The target is a nuclear transport factor 2 family protein.

Target sequence: MPQTNPAATPTAAAERLAAIEDIKQLKARYFRLMDTKDWTAMREVFTDDARMDIDGFASDGGDAIIAFMSEVLAPLRTVHHGHMPEITLTSGDRATGVWAMFDYVQFPSDGLPRGFHGYGHYHDEYRVERGAWRIASTRVARLRIDPLAGGLPDGAPA

Starting binder sequence: MRRMEFEADGVRVRLEGPRLTIEVLKDGTDKWLRYTINLGPQVERMTDDELREKVMRKVRRADRRR

Computed backbone of the complex, before any changes:
């Protein structure tokens, strides 16, 4: 099979790097907008048919995702990070990504802080929709949860 | 396999084993918000009352999002 030499097709190589950079910035916006609770802008991060799956709870569709996030996160203080992405372009308009994950989630409390630090990975799918890269699917795969000093919220998984 | 299904007042609920699907009609639109919840294998060991209560808590939460 003939191989394309990246030096012989600099436009193709540049386009791949630009797509990877766009996806990195997309995911950065995801984290920032979530933590600053900008749901209007967050809606544009997702495709219309996006799926978010967190610990066996799935929201199907961008509108359902925003409705869920805006309700659940309203009383919380959160900090979400993703690191060291492995991004694979599967076509000109589709990609996948795996990110190291850290989150800080603090619930309302009158005493010691309730909540947790979480660790794991994001497993994302990306797709171009209406001229921009967006998240088509995101799933959190948790490896570890460390309670804050006030413990986990009531009803949290043991 | 546990099963439950009902629809009323802009809410659709379907349980098939551990898989719970809830749809709510978004206020002022014709669009349904859909949520799928894996209740886990314990659903097979719950009493009917425990299961109903667990399902209805999820339904009421989703209903508030419309």
């Amino acid at each position: 099979m003939p191989q394309t030499n990246p030096a012989a097709t600099p436009t193709a190589a540049a386009e791949r790097l630009a797509a990877i950079e766009d996806i990195k910035q997309l995911k950065a916006r995801y984290f920032r907008l979530m933590d600053t609770k900008d749901w209007t802008a967050m809606r544009e991060v997702f495709t219309d048919d996006a799926r978010m799956d967190i610990d066996g709870f799935a929201s199907d569709g961008g509108d359902a995702i925003i409705a869920f996030m805006s309700e659940v996160l309203a009383p919380l203080r959160t900090v979400h990070h993703g690191h060291m992405p492995e991004i694979t372009l599967t076509s000109g308009d589709r990609a996948t990504g795996v990110w190291a994950m850290f989150d800080y989630v603090q619930f309302p409390s009158d005493g010691l802080p309730r909540g947790f630090h979480g660790y794991g990975h994001y497993h994302d799918e990306y797709r171009v929709e209406r001229g921009a890269w967006r998240i088509a699917s995101t799933r959190v795969a948790r490896l570890r949860i460390d309670p804050l000093a006030g413990g986990l919220p009531d009803g949290a998984p043991a | 396999m546990r099963r439950m299904e009902f629809e009323a007042d802009g809410v659709r609920v379907r349980l098939e084993g551990p898989r719970l699907t809830i749809e709510v009609l978004k206020d002022g639109t014709d669009k349904w918000l859909r949520y799928t919840i894996n209740l886990g294998p314990q659903v097979e060991r719950m009493t009917d009352d425990e299961l109903r209560e667990k399902v209805m808590r999820k339904v009421r939460r989703a209903d508030r999002r419309r």

All complexes described here are computer models, and every outcome is predicted from them rather than measured.

## Round 1: Valine at position 35

The first mutation changes the binder's tyrosine 35 to valine. From the fourth strand, Tyr35 rests against target Phe57, Ser59 and Ala64 and hydrogen-bonds to the backbone of that alanine.

The calculation strongly disfavors the variant, so the starting design remains the incumbent, the best so far. No reliable bound arrangement emerges. Valine has neither ring nor hydroxyl, and probably forfeits both the packing and the hydrogen bond.

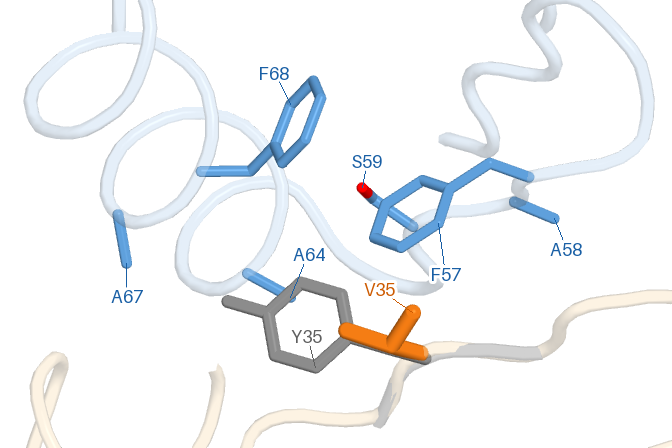
Tyrosine 35 (gray) to valine (orange), with the variant overlaid on the earlier pose and target Phe57, Ser59 and Ala64 among the residues in blue. Only one of the repeated predictions is pictured each time, with dashes for its possible hydrogen bonds; some don't hold up in repeat predictions, and the text doesn't count them.

## Round 2: Positions 33, 61, 64 and 65

This round changes leucine 33 to methionine, arginine 61 to lysine, arginine 64 to glycine and arginine 65 to histidine. Leu33, on the binder's fourth strand, lies against target Asp63 and Ala64. On its second helix, Arg61 grazes target Glu71 and Val72, Arg64 and Arg65 form salt bridges with Glu71, and Arg65 also leans on target Ala67 and Phe68.

The set is predicted to be highly deleterious, and the binder cannot be placed with confidence. Lost charge pairing and a helix loosened by glycine are plausible causes, but no single mutation can be blamed.

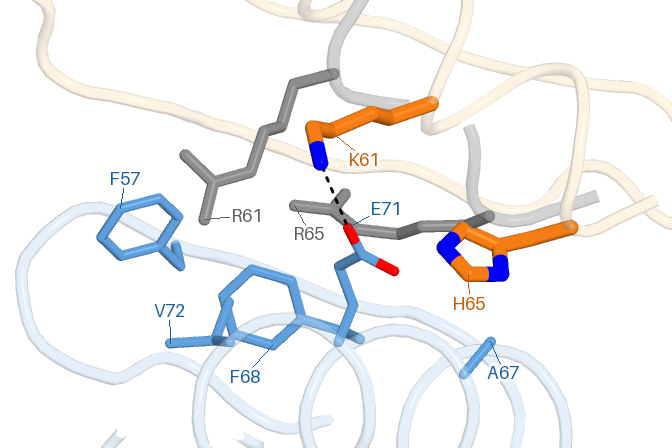
Arginine 65 to histidine and arginine 61 to lysine, beside target Ala67, Phe68, Glu71 and Val72.

## Round 3: Phenylalanine at position 35

Changing tyrosine 35 to phenylalanine keeps the ring that meets target Phe57, Ser59 and Ala64, and removes the hydroxyl that bonds to the Ala64 backbone.

The mutation is expected to reduce affinity and is dropped. The models yield no dependable complex, but since only the hydroxyl differs, its hydrogen bond probably helps to seat the binder.

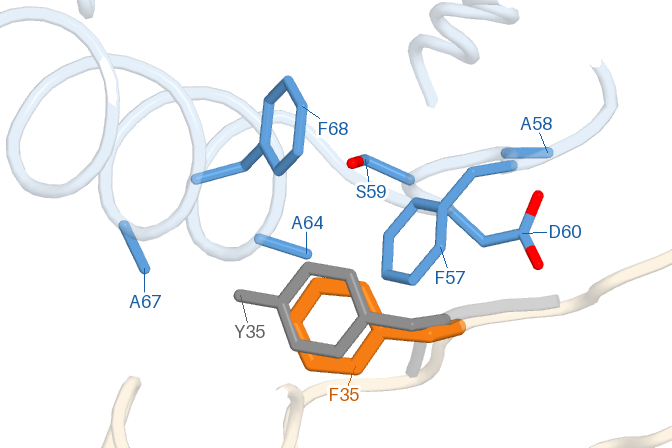
Tyrosine 35 to phenylalanine, with target Phe57, Ser59, Ala64 and Phe68.

## Round 4: Positions 22, 33, 34 and 36

The mutations are isoleucine 22 to valine, leucine 33 to glutamate, arginine 34 to glutamine and threonine 36 to valine. Binder Ile22, on the third strand, has no lasting target contact, while Leu33 covers target Asp63 and Ala64. Binder Arg34 and Thr36 pair through the backbone with target Asp60 and Ala58, respectively, and both also make side-chain contact with Asp60.

This combination is heavily disfavored by the calculation, and its binding mode is uncertain. Glutamate may be repelled by target Asp63, and valine cannot reproduce the threonine's side-chain hydrogen bond, although these effects cannot be separated from the others.

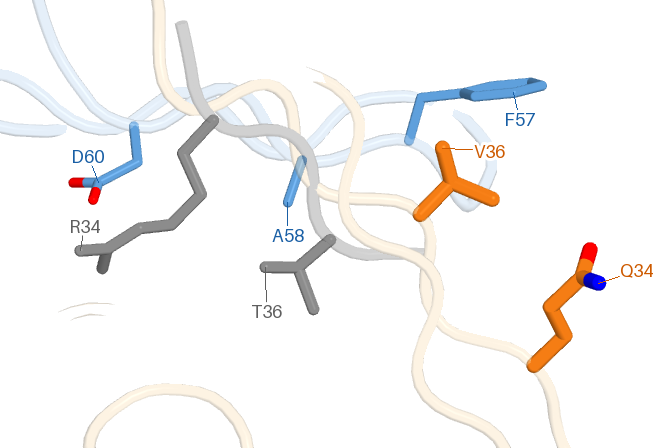
Threonine 36 to valine and arginine 34 to glutamine, opposite target Phe57, Ala58 and Asp60.

## Round 5: Valine at position 37

Here the mutation is isoleucine 37 to valine. Ile37 projects from the binder's fourth strand onto target Phe57.

The change is predicted to be beneficial, and the variant becomes the incumbent. Val37 still meets target Phe57, and binder Arg64 now packs against target Glu71. The smaller side chain may let the surfaces settle differently, but the contacts offer little firm explanation.

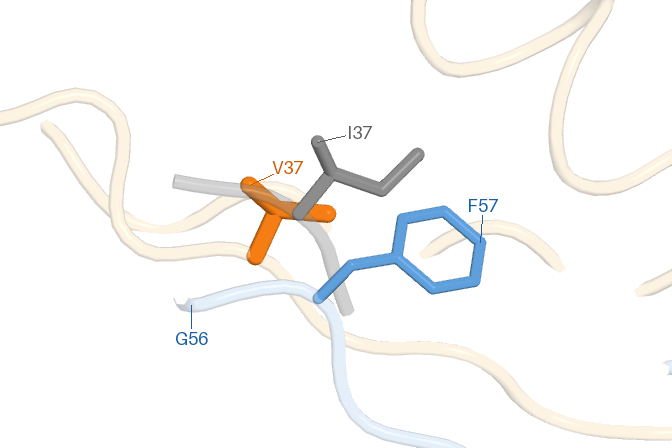
Isoleucine 37 to valine, next to target Gly56 and Phe57.

## Round 6: Positions 31, 33, 35 and 62

This variant combines lysine 31 to alanine, leucine 33 to glutamine, tyrosine 35 to phenylalanine and alanine 62 to valine. Lys31, in a binder loop, forms a salt bridge with target Asp63. Leu33 and Tyr35 hold their earlier contacts, with the tyrosine also reaching target Phe68, and Ala62 on the binder's second helix touches target Phe57.

A large reduction in affinity is expected, and the incumbent stands. No convincing pose is found, perhaps because a salt bridge, a nonpolar contact and a hydrogen bond are all disturbed around target Asp63 and Ala64.

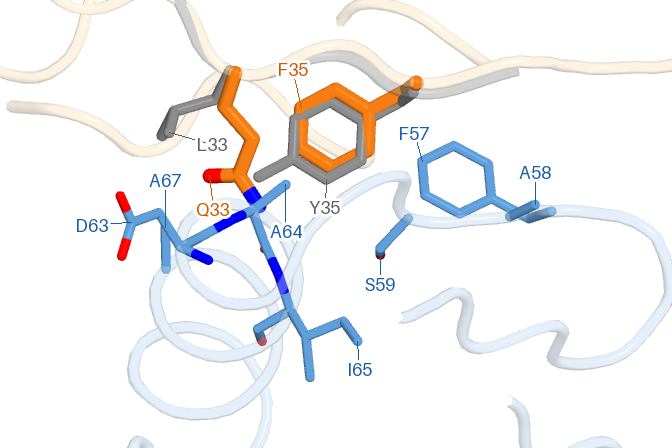
Tyrosine 35 to phenylalanine and leucine 33 to glutamine, overlaid on the earlier pose near target Phe57, Ser59, Asp63 and Ala64.

## Round 7: Phenylalanine at position 65

The mutation is arginine 65 to phenylalanine, near the end of the binder's second helix. Although Arg65 touches the target in the starting model, it has no steady partner there in the incumbent.

The calculation strongly favors this variant, which takes over as incumbent. Phe65 nestles among target Phe57, Ala67, Phe68, Glu71 and Val72, while binder Tyr35 loses touch with Phe68. The ring probably succeeds by covering a largely nonpolar patch between the target's strand and helix, a surface less suited to a flexible, charged side chain.

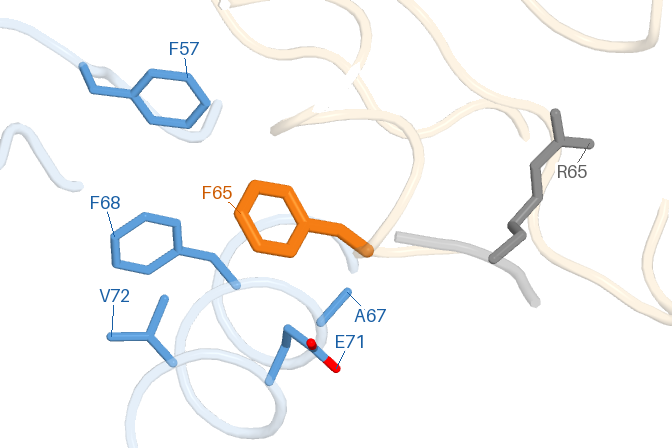
Arginine 65 to phenylalanine, with the old binder overlaid on the new pose beside target Phe57, Ala67, Phe68, Glu71 and Val72.

## Round 8: Serine at position 65

Changing phenylalanine 65 to serine replaces the ring that spans target Phe57 and the helical surface from Ala67 to Val72.

The mutation is predicted to be deleterious, so Phe65 stays. Ser65 reaches only target Ala67, while binder Tyr35 and Arg61 pick up contact with target Phe68. These adjustments apparently fail to make up for the ring.

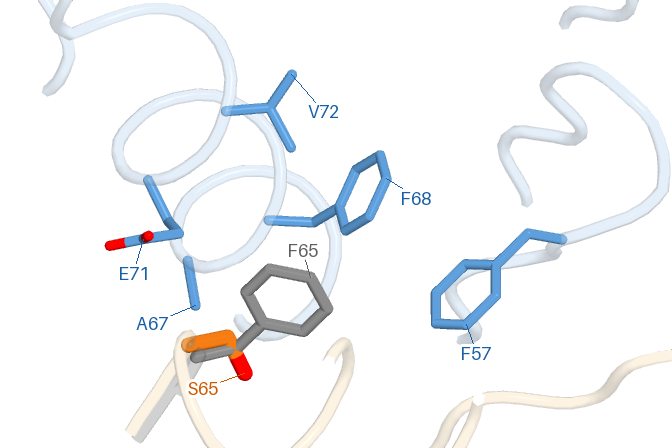
Phenylalanine 65 to serine, facing target Phe57, Ala67, Phe68, Glu71 and Val72.

## Round 9: Valine at position 22

Isoleucine 22 to valine, part of round 4, now appears alone. This third-strand residue of the binder makes no persistent contact with the target.

The calculation disfavors it by a wide margin, and Ile22 is retained. Val22 also stays clear of the target, so the contacts do not explain the result. One possibility is that the missing methyl group loosens the binder's own core.

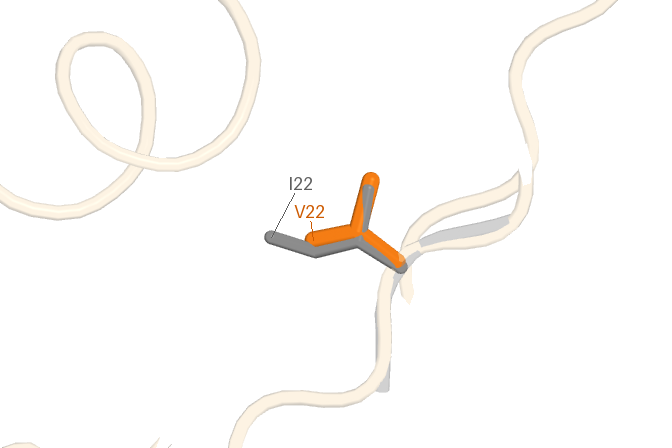
Isoleucine 22 to valine, with no target residue near enough to draw.

## Round 10: Leucine at position 11

On the binder's second strand, the mutation is valine 11 to leucine. Val11 has no regular contact with the target.

The change is predicted to be neutral, and the incumbent is kept. Leu11 likewise finds no target partner, and the fold seems to accommodate either aliphatic residue.

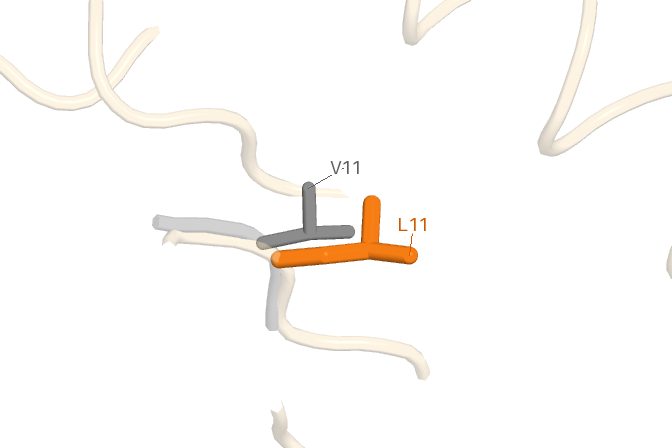
Valine 11 to leucine, with no target residue within drawing range.

## Round 11: Positions 11, 37, 61 and 62

Valine 11 to leucine returns with valine 37 to isoleucine, arginine 61 to methionine and alanine 62 to valine. In the incumbent, binder Val37 and Arg61 lie against target Phe57, whereas Val11 and Ala62 have no steady target contact.

Together the mutations are expected to enhance affinity, and all four pass into the new incumbent. Ile37 and Met61 press on target Phe57, Val62 brushes it, and binder Asn38 gains a backbone hydrogen bond to target Gly56, as seen in the starting model. A more hydrophobic enclosure for Phe57 is a reasonable explanation. The credit belongs to the set, since Leu11 alone is neutral and valine is preferred at position 37 in round 5.

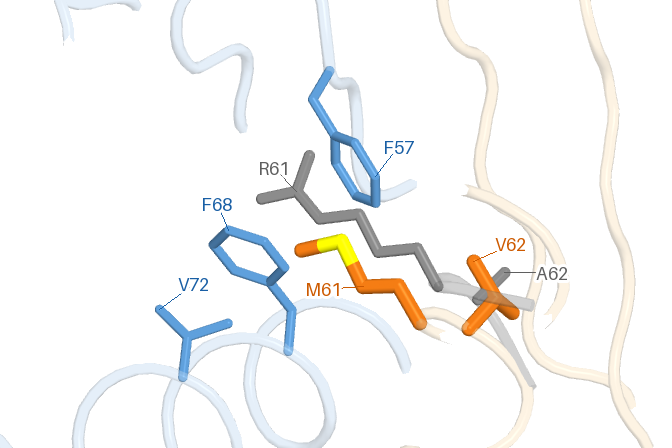
Arginine 61 to methionine and alanine 62 to valine, near target Phe57, Phe68 and Val72.

## Round 12: Serine at position 65 in a new setting

Phenylalanine 65 to serine is repeated on this incumbent, where the ring still contacts target Phe57, Ala67, Phe68, Glu71 and Val72.

This time the mutation is predicted to be severely deleterious, and it is again discarded. Ser65 touches only target Phe68, which binder Tyr35 now reaches too. The more hydrophobic neighbors on the binder's helix seem to be no substitute for the ring.

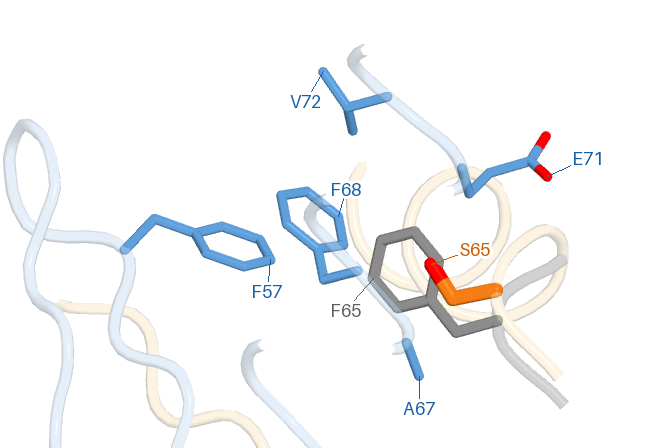
Phenylalanine 65 to serine, shown with target Phe57, Ala67, Phe68, Glu71 and Val72.

## Round 13: Valine at position 33

The mutation is leucine 33 to valine, where the binder's fourth strand meets Asp63 and Ala64 of the target helix.

It is expected to reduce affinity sharply, and leucine remains. The models settle on no trustworthy complex. Valine is nonpolar and well suited to strands, so the likely shortcoming is its shorter reach or its branching close to the backbone.

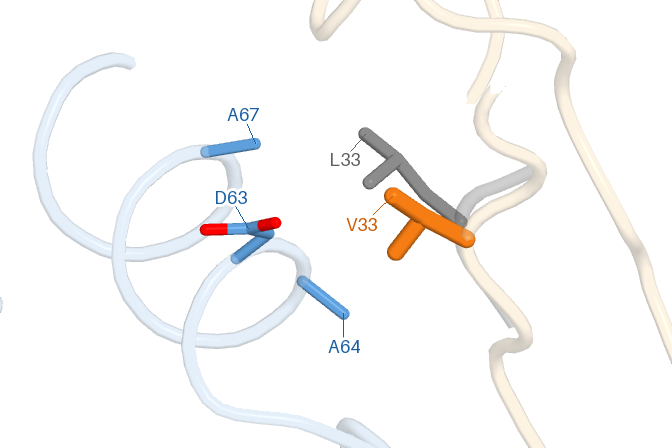
Leucine 33 to valine, overlaid on the earlier pose beside target Asp63, Ala64 and Ala67.

## Round 14: Tryptophan at position 37

This round changes isoleucine 37 to tryptophan, placing a large aromatic group where the binder's isoleucine touches target Phe57.

The variant is disfavored by the calculation and set aside. Trp37 keeps the contact with Phe57, but binder Phe65 loses its own. The bulky indole may crowd a surface that several side chains have to share.

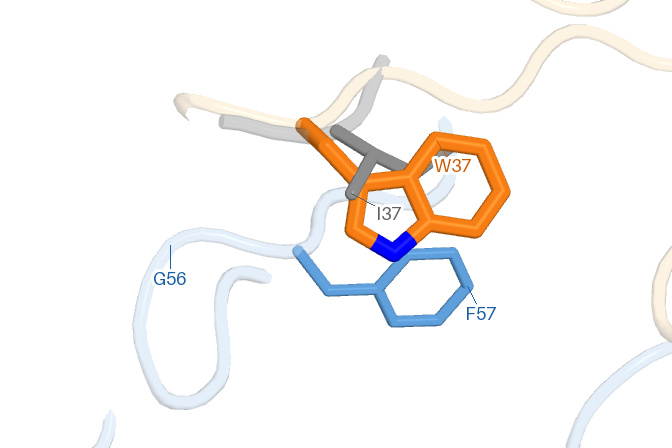
Isoleucine 37 to tryptophan, next to target Gly56 and Phe57.

## Round 15: Positions 8, 33, 35 and 49

The mutations are alanine 8 to serine, leucine 33 to tyrosine, tyrosine 35 to phenylalanine and aspartate 49 to glutamate. Binder Ala8, on the first strand, and Asp49, on the second helix, lack stable target contacts. Leu33 sits against target Asp63 and Ala64, and Tyr35 against target Phe57, Ser59 and Ala64.

The combination is predicted to be very deleterious, leaving the incumbent in place and the variant's pose unresolved. Earlier single mutations cast suspicion on positions 33 and 35, though round 9 shows that residues outside the interface can matter too.

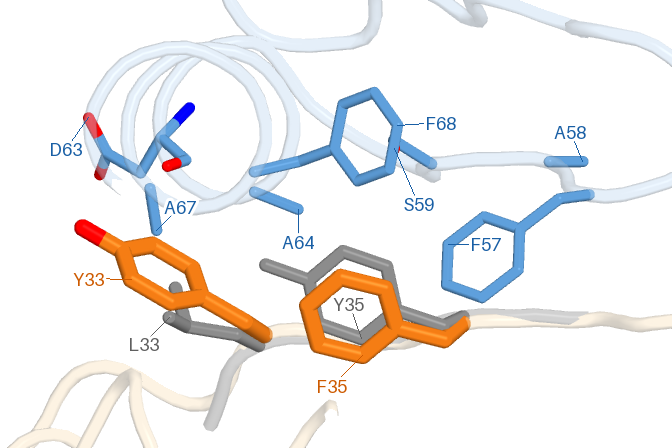
Tyrosine 35 to phenylalanine and leucine 33 to tyrosine, overlaid on the earlier pose with target Phe57, Ser59, Asp63 and Ala64.

## Round 16: Isoleucine at position 35

Changing tyrosine 35 to isoleucine puts a branched aliphatic group in place of the ring that adjoins target Phe57 and Ser59 and hydrogen-bonds to target Ala64.

The calculation strongly disfavors it, and tyrosine is kept. Again no bound geometry is secure. Like valine and phenylalanine, isoleucine offers no side-chain hydrogen bond, which suggests that hydrophobicity alone is insufficient here.

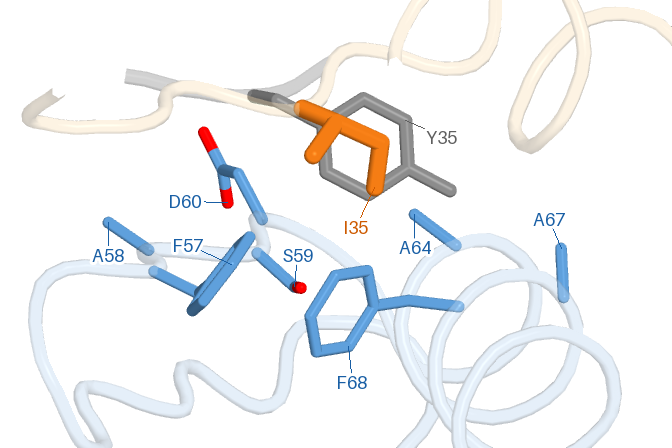
Tyrosine 35 to isoleucine, with target Phe57, Ser59, Ala64 and Phe68.

## Round 17: Lysine at position 65

The mutation is phenylalanine 65 to lysine. It introduces a positive charge where the ring lies against target Glu71 and the nonpolar Phe57, Ala67, Phe68 and Val72.

Affinity is expected to fall steeply, and the incumbent holds. Lys65 makes no lasting target contact, even with Glu71. Binder Lys31 gains packing against target Asp63, but Arg34 loses its packing against target Asp60, and Thr36 its hydrogen bond to that residue. Uncovering the nonpolar patch may therefore unsettle the paired strand as well.

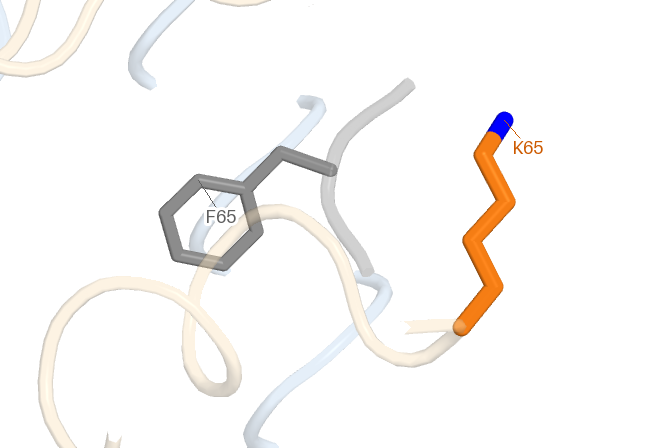
Phenylalanine 65 to lysine, with the old binder overlaid on the new pose and no target residue close enough to draw.

## What the predictions favor

The best design is the incumbent from round 11: MRRMEFEADGLRVRLEGPRLTIEVLKDGTDKWLRYTINLGPQVERMTDDELREKVMRKVRMVDRFR

It differs from the start by Leu11, Met61, Val62 and Phe65, with position 37 back to isoleucine. The calculation strongly favors it over the starting design and models its interface with confidence.

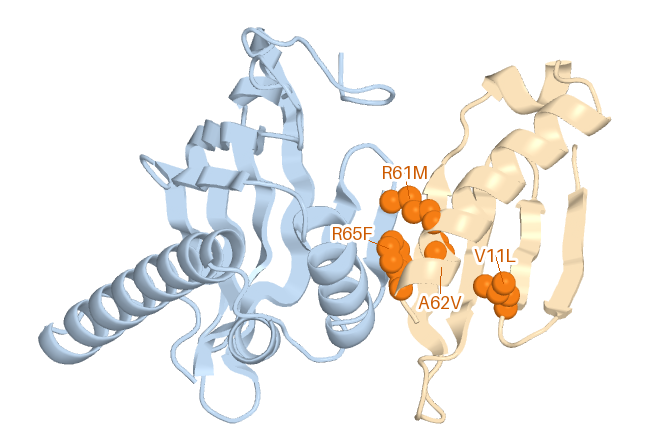
The final complex, with the target in pale blue, the binder in pale orange and side chains that differ from the start as orange spheres.

The predictions favor a binder strand whose residues 34, 36 and 38 pair through the backbone with target Asp60, Ala58 and Gly56. Along it, position 35 calls for tyrosine, apparently for both ring and hydroxyl, and position 33 for a nonpolar side chain with leucine's reach. Position 37 suits valine or isoleucine, in a region where binder Met61 also covers target Phe57.

On the binder's helix, the clearest preference is for phenylalanine at position 65, spanning target Phe57 and the adjacent helix. Polar contacts line the edges, pairing binder Lys31 with target Asp63, binder Arg34 and Thr36 with target Asp60, and binder Arg64 with target Glu71, though none is tested alone.

The predictions argue against removing the hydroxyl at binder position 35, shortening Leu33, putting tryptophan at 37, or placing a small polar or positively charged residue at 65. They also favor preserving binder Ile22, even though it makes no steady contact with the target.